Side-chain changes in a minibinder for a PTS system fructose subfamily IIA component

The target, a PTS system fructose subfamily IIA component: MIGIIVTGHGEFASGLTSGLKLLAGETEYYEAVDFKGEDSTEDLTEKLKSAIRRLKDCEAVAVLGDLTGGSPFNMASRLKMSGIHENMEVIGGINLPLVLHAYMSRGMISDIRELLDTSLAMGKQHMMYFHTSDNACELEE

The starting binder: SGEMARKVRTFKNELVKAVRNQRKFVRNHDLPGKAQLLRDLARVRREVDATDDPAVLMRLATDLVDIASKL

Here is the predicted structure of the unmutated complex.
């Protein structure tokens, strides 16, 4: 099983997770880690360590950050490099379609990089302008 | 293999759970195209039940993300 950690600024992680639960149900092997205004980067790092340890029995851990290069992304990347878990990947710039796809598909896609590559594609695919006609959207592919 | 069969069963269970939760959301809200959304979710459920093919199940997962984008 691939464990998932969503992390971000303020209540990004808890907020996104509330939407995920409405769409996919109660979560398992999943952690939400908020970087709140009162948190230091040390506080954030300890929260991330605790989340990774709760997922210690997962074969891999995917850390999904709100902003590439932000503190949640950077601290998770440093933890990956430290070897706290034998198989970790860290991505940033996530959205709800990305996380929904990753959450539903992780039982089938055992390679964490393949899971995250396909989830990144899904997230990008769902970023679009409003169109007055669905046919116009299909023709623009 | 038994491990592949278990992975497929786990994946199908997650897809069924997602269908169930999205149907609940649609039934509890007055959404545009509600009848079509419920028909689409019913189709996905029937297709999930009818296959063990990983490629088809992955397409159904993308269908559920696309349906969710309309909720």
């Amino acid at each position: 099983m691939i464990g998932i950690i969503v992390t971000g600024h303020g209540e990004f992680a808890s907020g996104l997770t509330s939407g995920l639960k409405l769409l996919a149900g109660e979560t398992e092997y999943y952690e939400a880690v908020d970087f709140k205004g009162e948190d230091s980067t040390e506080d954030l790092t300890e929260k991330l360590k605790s989340a990774i340890r709760r997922l210690k029995d997962c074969e891999a851990v995917a850390v999904l950050g709100d902003l590439t290069g932000g503190s949640p992304f950077n601290m998770a990347s440093r933890l990956k490099m430290s070897g706290i878990h034998e198989n970790m990947e860290v991505i940033g710039g996530i959205n709800l379609p990305l996380v929904l796809h990753a959450y539903m598909s992780r039982g089938m896609i055992s390679d964490i990089r393949e899971l995250l590559d396909t989830s990144l594609a899904m997230g990008k695919q769902h970023m679009m302008y409003f169109h007055t006609s669905d046919n116009a959207c299909e023709l623009e592919e | 293999s038994g491990e592949m069969a278990r992975k497929v069963r786990t994946f199908k269970n997650e897809l069924v759970k997602a269908v169930r939760n999205q149907r609940k959301f649609v039934r509890n809200h007055d959404l545009p195209g509600k009848a079509q959304l419920l028909r689409d979710l019913a189709r996905v459920r029937r297709e999930v039940d009818a296959t063990d093919d990983p490629a088809v199940l992955m397409r159904l997962a993308t269908d559920l993300v696309d349906i969710a984008s309309k909720l």

All structures and binding effects described here are computed rather than measured, and may be mistaken.

1. The first mutant is L15F, with the starting binder as the reference. L15, in the binder's first helix, rests against target M104. Computed binding is essentially unchanged, and the reference stays. The phenylalanine still meets M104, but binder F11 and L64 lose hold of that residue, while N21 and Q22 gain contacts near target A24. The larger ring seems to redistribute contacts without net benefit.

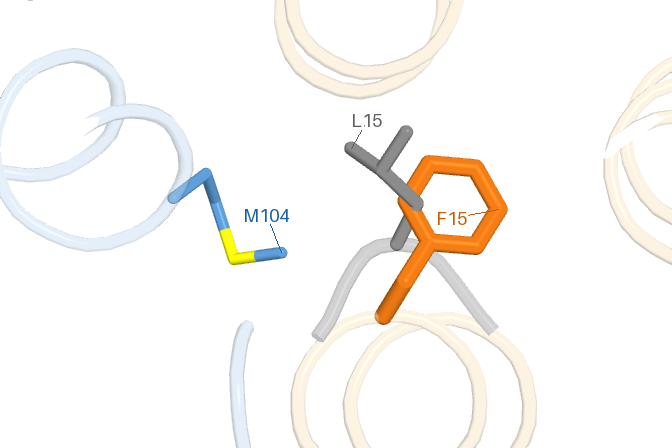
L15F beside target M104, with the old side chain in gray, the new one in orange and target residues in blue. Throughout, dashed lines are the polar contacts of just the one model drawn; the text goes by what most predictions agree on, which may be fewer bonds.

2. K7L+E14M+A61I alters three binder residues that only graze the target: K7 near G107, M108 and S110, E14 near Y103 and M104, and A61, in the third helix, near M104 and S105. The mutant ranks lower and is set aside. No reliable bound arrangement emerges. Isoleucine may be too bulky for the space at 61, but the three effects cannot be separated.

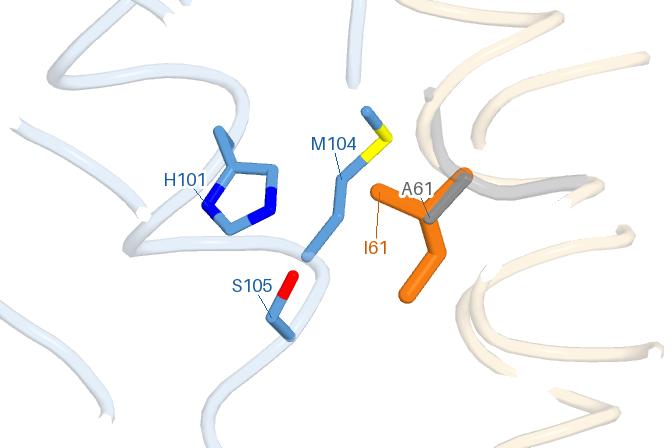
The A61I change with target H101, M104 and S105.

3. T10V replaces a hydroxyl with a methyl group in the first helix, where binder T10 lightly touches target M1. The mutant ranks level with the reference and is not adopted. Valine makes the same faint contact, which suggests that polarity matters little at this peripheral position.

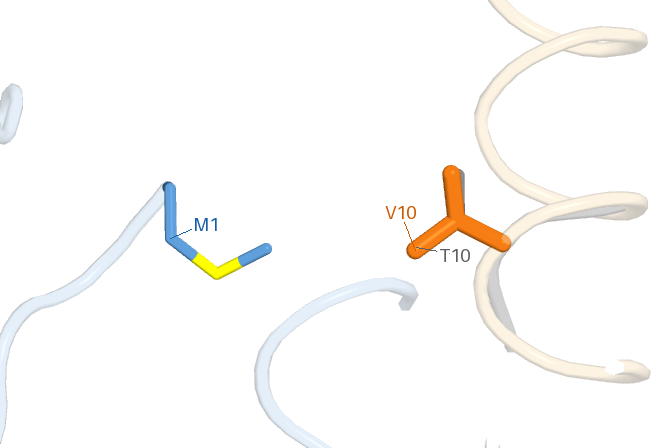
The T10V change near target M1.

4. A18E puts an acid in the first helix, where the binder's alanine lies just within reach of target L23, A24 and M104. The calculation strongly disfavors it, and A18 stays. The complex can no longer be modelled with confidence. These neighbors are all nonpolar, so a carboxylate would probably give up its water without finding a compensating partner.

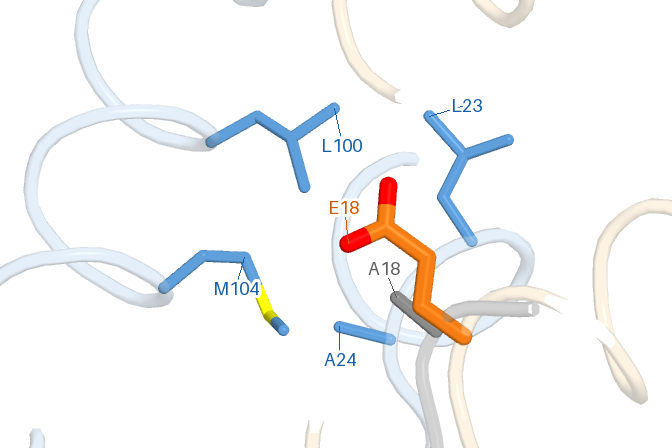
The A18E change among target L23, A24, L100 and M104.

5. A68R lengthens a residue near the end of the binder's third helix, where alanine packs against target L23. Computed binding goes down sharply, and the change is dropped. With no dependable model of the complex, the cause is conjectural: a long, charged side chain may not fit where a methyl group meets a leucine.

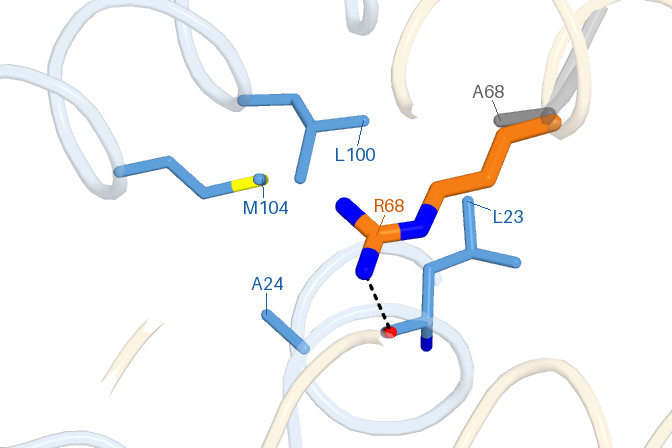
The A68R change with target L23, A24, L100 and M104.

6. A68Q offers target L23 a neutral amide in place of the same binder alanine. This mutant is far inferior by the score, so A68 remains. Again the binding geometry is uncertain. Charge alone cannot explain both results at 68; added length or polarity, which glutamine and arginine share, is the likelier cause.

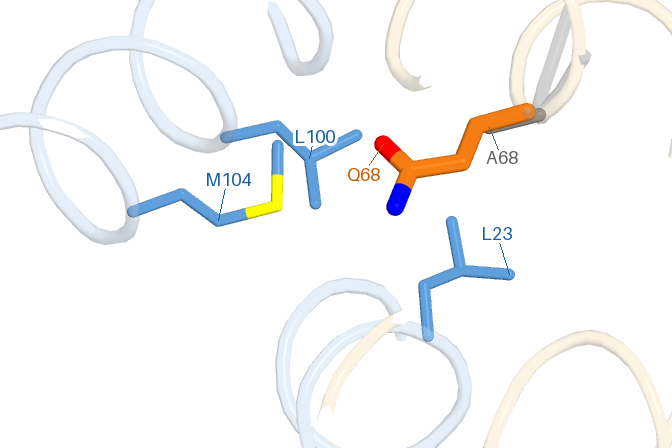
The A68Q change with target L23, L100 and M104.

7. M4Q+Q22A+V65I spans both contacting helices. Binder M4 brushes target M108, Q22 lies against L23, and V65 nestles among P97, L100, H101, M122 and H126. The mutant ranks lower and is discarded. Q4 remains marginal, A22 hardly reaches L23, and I65 keeps L100, H101 and M122 but loses P97 and H126. Binder K17 shifts its hydrogen bond from the backbone of target E26 to that of A24, and A68 leaves L23. Poorer fit at 22 or 65 could be responsible, though neither change is isolated.

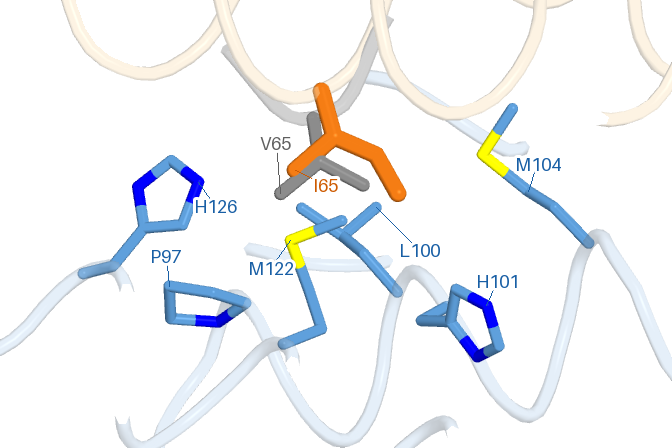
The V65I change among target P97, L100, H101, M104, M122 and H126.

8. L64F introduces an aromatic ring in the third helix, where binder L64 presses on target M104. It is heavily disfavored by the calculation, and leucine is retained. No trustworthy complex is predicted. Since phenylalanine is also hydrophobic, the difficulty is probably one of shape, with a broad, rigid ring crowding a space that suits leucine.

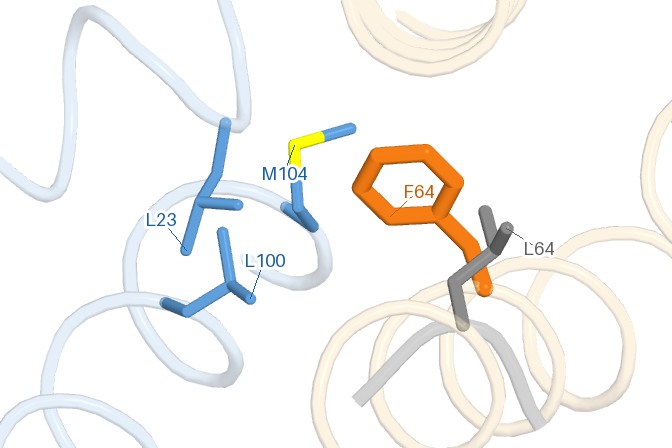
The L64F change with target L23, L100 and M104.

9. F11M exchanges a ring for a flexible chain in the first helix. Binder F11 contacts target M104, S105 and M108. Computed binding goes up, and this mutant becomes the reference. M11 keeps S105 and M108 but no longer packs against M104, so added contact does not explain the gain. Methionine may simply settle against this stretch of target helix with less strain.

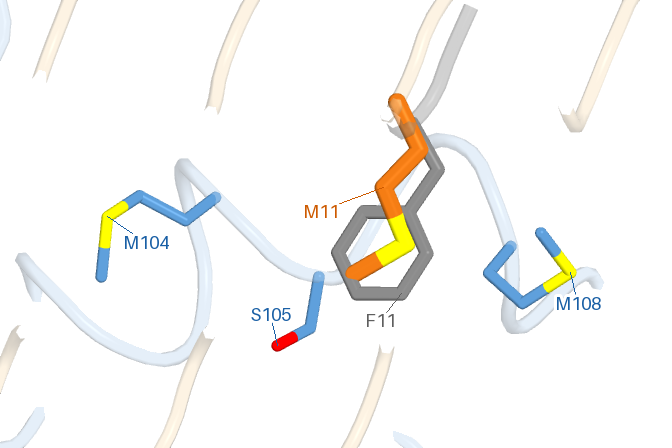
The F11M change with target M104, S105 and M108.

10. L71Y changes the binder's last residue, which lies beyond the third helix and skims target L23. The mutant is inferior by the score and is not carried forward. Tyrosine actually packs more fully against L23, so the contacts leave the loss unexplained.

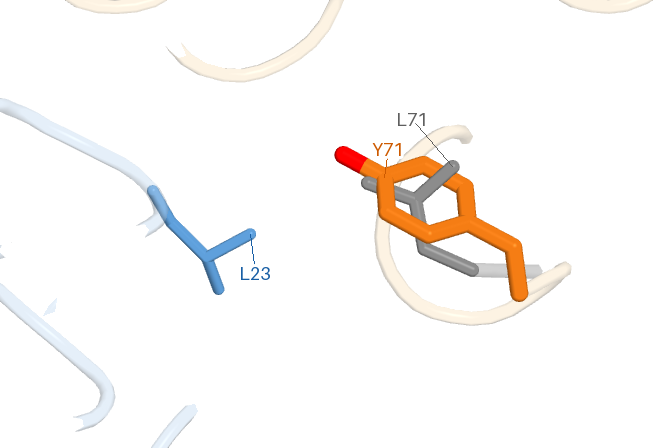
The L71Y change beside target L23.

11. E14D+L64A+V65A shortens three binder side chains. In the reference, E14 rests on target Y103, L64 on M104, and V65 in the hollow formed by P97, L100, H101, M122 and H126. The mutant ranks far lower and is abandoned. Its placement on the target is unresolved. The two alanines plausibly remove much of the third helix's hydrophobic grip, although the aspartate may contribute too.

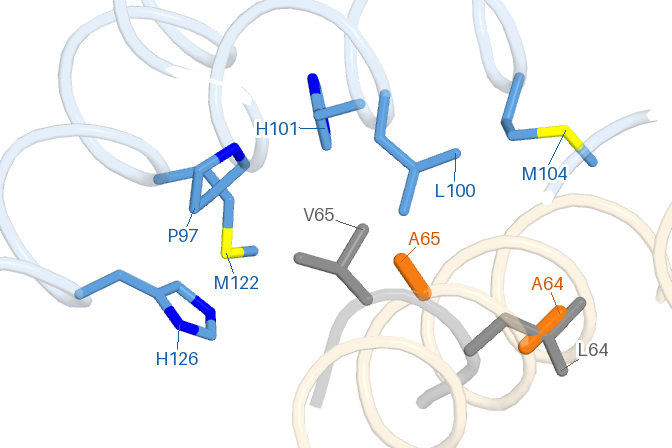
The V65A and L64A changes with target P97, L100, H101, M104, M122 and H126.

12. L15E+L57V+M58N alters binder L15, which touches target M104, L57, which grazes M108, and M58, which lies across S105, M108 and I109. Computed binding falls steeply, leaving the reference in place. The prediction yields no credible complex. Two hydrophobic contact residues become polar at once, a likely cost on this oily surface, but no single change can be blamed.

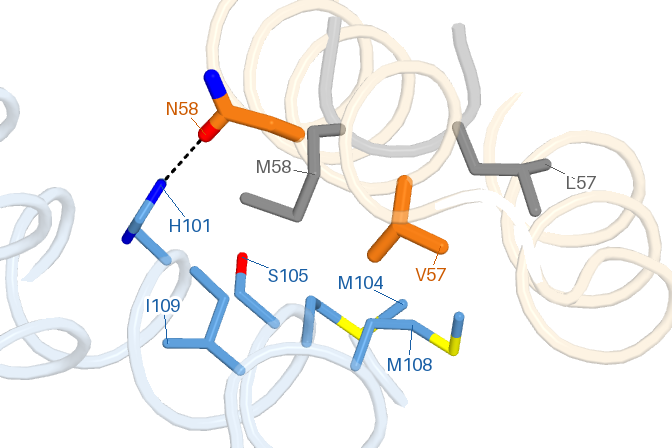
The M58N and L57V changes with target H101, M104, S105, M108 and I109.

13. E14M is now made alone, on the reference carrying M11. The binder's glutamate lies against target Y103. The calculation favors the mutant, which becomes the new reference. M14 reaches target M1, M104 and R106, while binder T10 gains contact with G107, M11 with M104 and K17 with E26. An uncharged, pliable chain probably covers this surface better than a carboxylate. The result points to K7L or A61I as the liability in mutant 2, though that mutant also had F11.

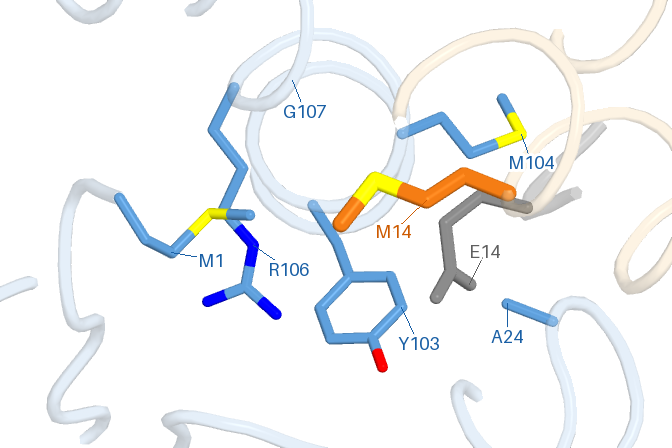
The E14M change with target M1, A24, Y103, M104, R106 and G107.

14. Q22E turns an amide into an acid in the first helix, where binder Q22 packs against target L23. The mutant ranks lower, and Q22 stays. E22 makes only glancing contact with L23, and although binder N21 now meets that leucine, K17 loses its salt bridge to target E28. A charged group is presumably a poor cover for the leucine.

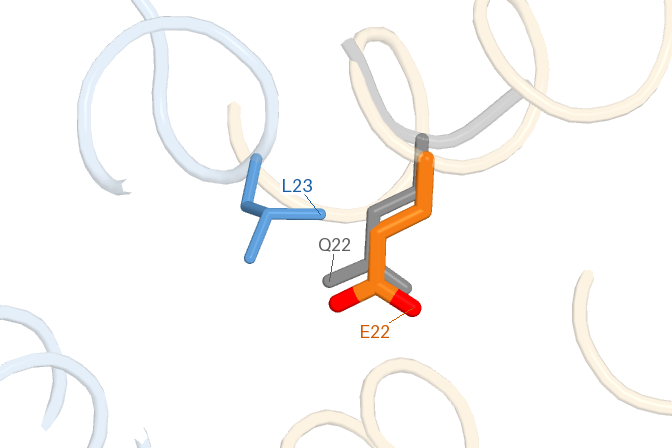
The Q22E change beside target L23.

15. L64E places a carboxylate where the binder's leucine meets target M104. Computed binding goes down by a wide margin, and the change is rejected. E64 still touches M104, but binder L15 loses that contact, M14 leaves target M1, and the salt bridge from K17 to target E28 disappears. Burying a charge here probably unsettles the neighboring packing. Given L64F, the site appears sensitive to both polarity and shape.

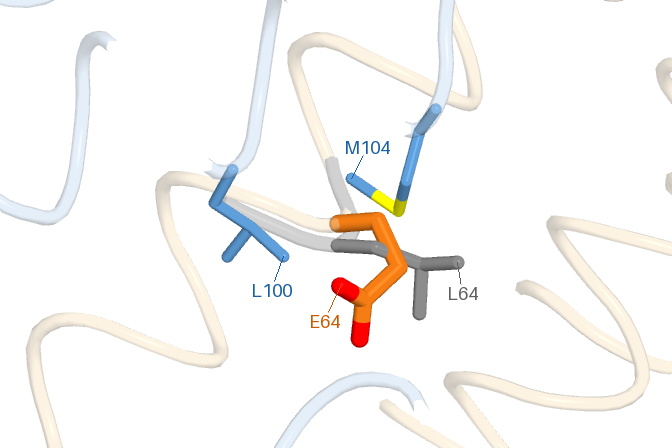
The L64E change with target L100 and M104.

16. L64P substitutes proline for the same binder leucine, the third helix's contact with target M104. The mutant is greatly inferior by the score, so L64 is kept. Proline scarcely reaches target L100 and M104. In the first helix, binder K7 loses its hydrogen bond to target S110, T10 leaves G107, and M14 trades M1 for Y103. Proline lacks both leucine's reach and a backbone NH, so it may leave a gap and distort the helix.

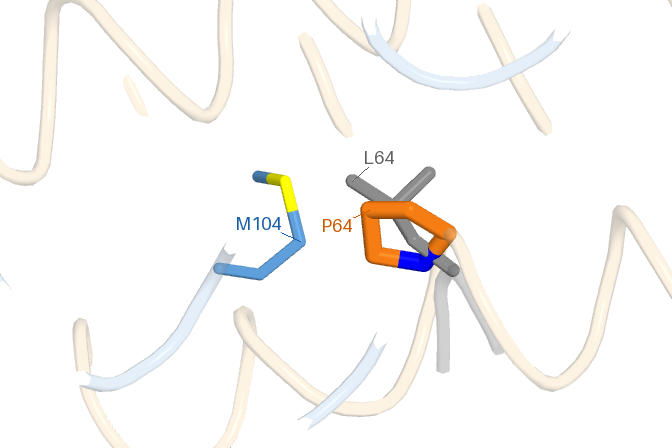
The L64P change near target M104.

17. M11I introduces branching next to the backbone at binder M11, which in the reference spans target M104, S105 and M108. It is strongly disfavored by the calculation, and methionine stays. I11 touches G107 and M108 but loses M104 and S105, and binder K7, T10 and M14 lose their contacts with target S110, G107 and M1, respectively. Of the three residues tried at 11, methionine seems to offer the best mix of reach and flexibility, phenylalanine being stiffer and isoleucine shorter.

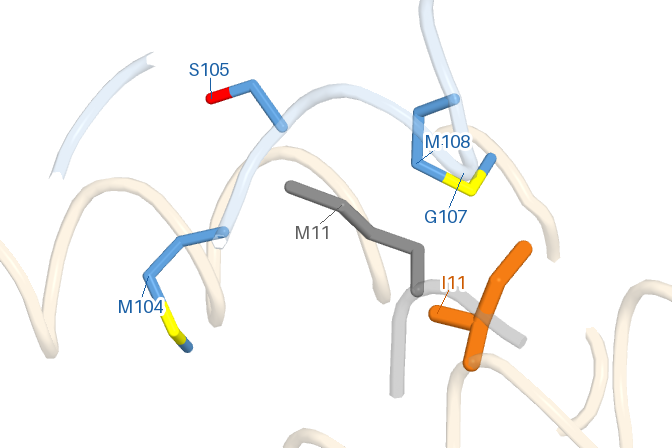
The M11I change with target M104, S105, G107 and M108.

18. K17W replaces a first-helix lysine that lies along target G25 and E26, donates a hydrogen bond to the E26 backbone and forms a salt bridge with E28. The mutant ranks lower and is passed over. Tryptophan gives up all these interactions and merely brushes target A24. This acidic loop appears better served by a flexible, positive side chain than by hydrophobic bulk.

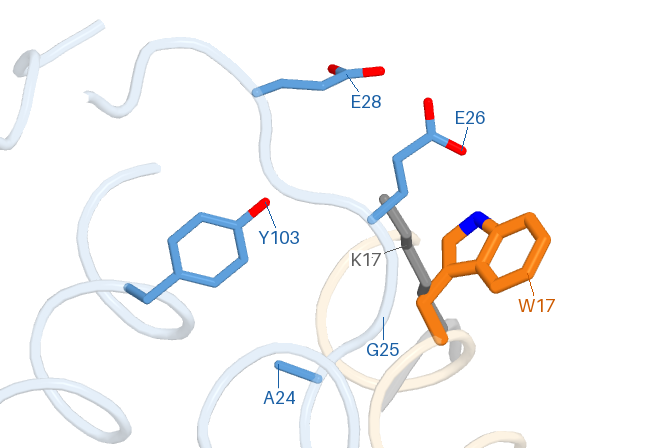
The K17W change with target A24, G25, E26, E28 and Y103.

19. A18V+Q22M+D66H changes binder A18, which now packs against target M104, Q22, which lies on L23, and D66, which forms a hydrogen bond with H126. Computed binding goes up, and the mutant becomes the reference. V18 contacts both A24 and M104, M22 keeps L23, and H66 has only a faint contact with H126. Binder N21 gains target L23 and M14 gains Y103, while T10 loses G107 and M14 loses M1 and R106. Better nonpolar coverage of L23 and A24 may outweigh the lost hydrogen bond, but no change can be credited individually.

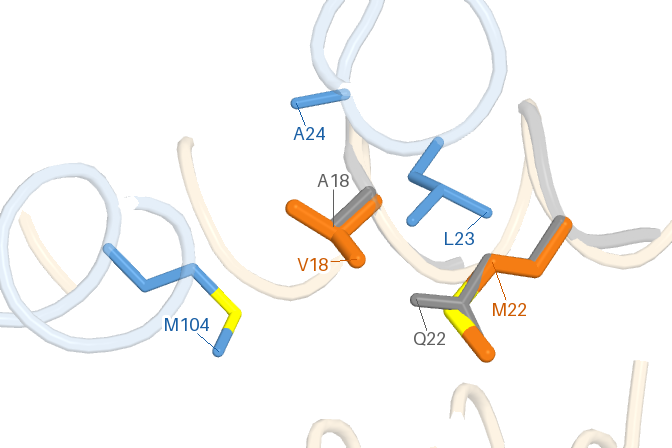
The A18V and Q22M changes with target L23, A24 and M104.

The best design overall carries F11M+E14M+A18V+Q22M+D66H. It ranks far higher than the starting binder, and its interface is predicted with confidence.

Its sequence: SGEMARKVRTMKNMLVKVVRNMRKFVRNHDLPGKAQLLRDLARVRREVDATDDPAVLMRLATDLVHIASKL

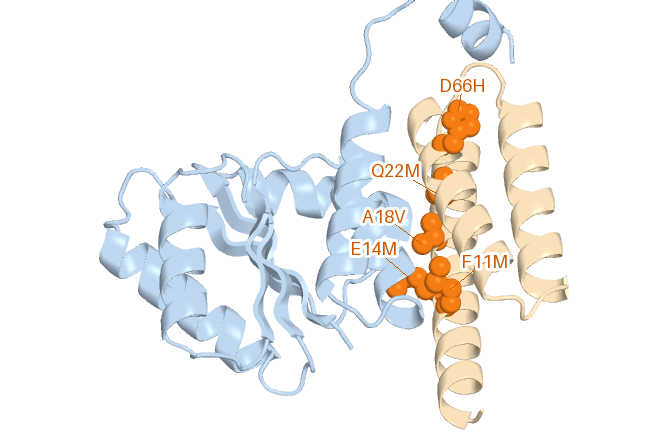
The whole final complex, with the target in pale blue, the binder in pale orange and side chains that differ from the start as orange spheres.

On this target, the predictions favor a closely fitted aliphatic surface centered on target M104, which binder positions 11, 14, 15, 18 and 64 surround. Methionine is preferred at 11 and 14, leucine or phenylalanine serves at 15, and leucine surpasses every alternative tried at 64. Small nonpolar residues suit 18. Binder V65 occupies the hollow among target P97, L100, H101, M122 and H126, with T62 also on M122, while M58 and P54 cover the region around M108. These last positions are supported by modelled contacts and, for 58 and 65, by combined changes only.

At the margins, the predictions favor an uncharged side chain at binder 22 long enough to cover target L23, alanine at 68, and lysine at 17 facing the acidic loop. Binder K7 adds a hydrogen bond to target S110, whereas the one from position 66 to H126 appears dispensable. The calculations argue against acids at binder 18, 22 and 64, long polar residues at 68, isoleucine at 11, proline at 64, and aromatic replacements at 17, 64 and 71. Hydrophobicity seems to improve predicted binding only where the side chain's shape also fits.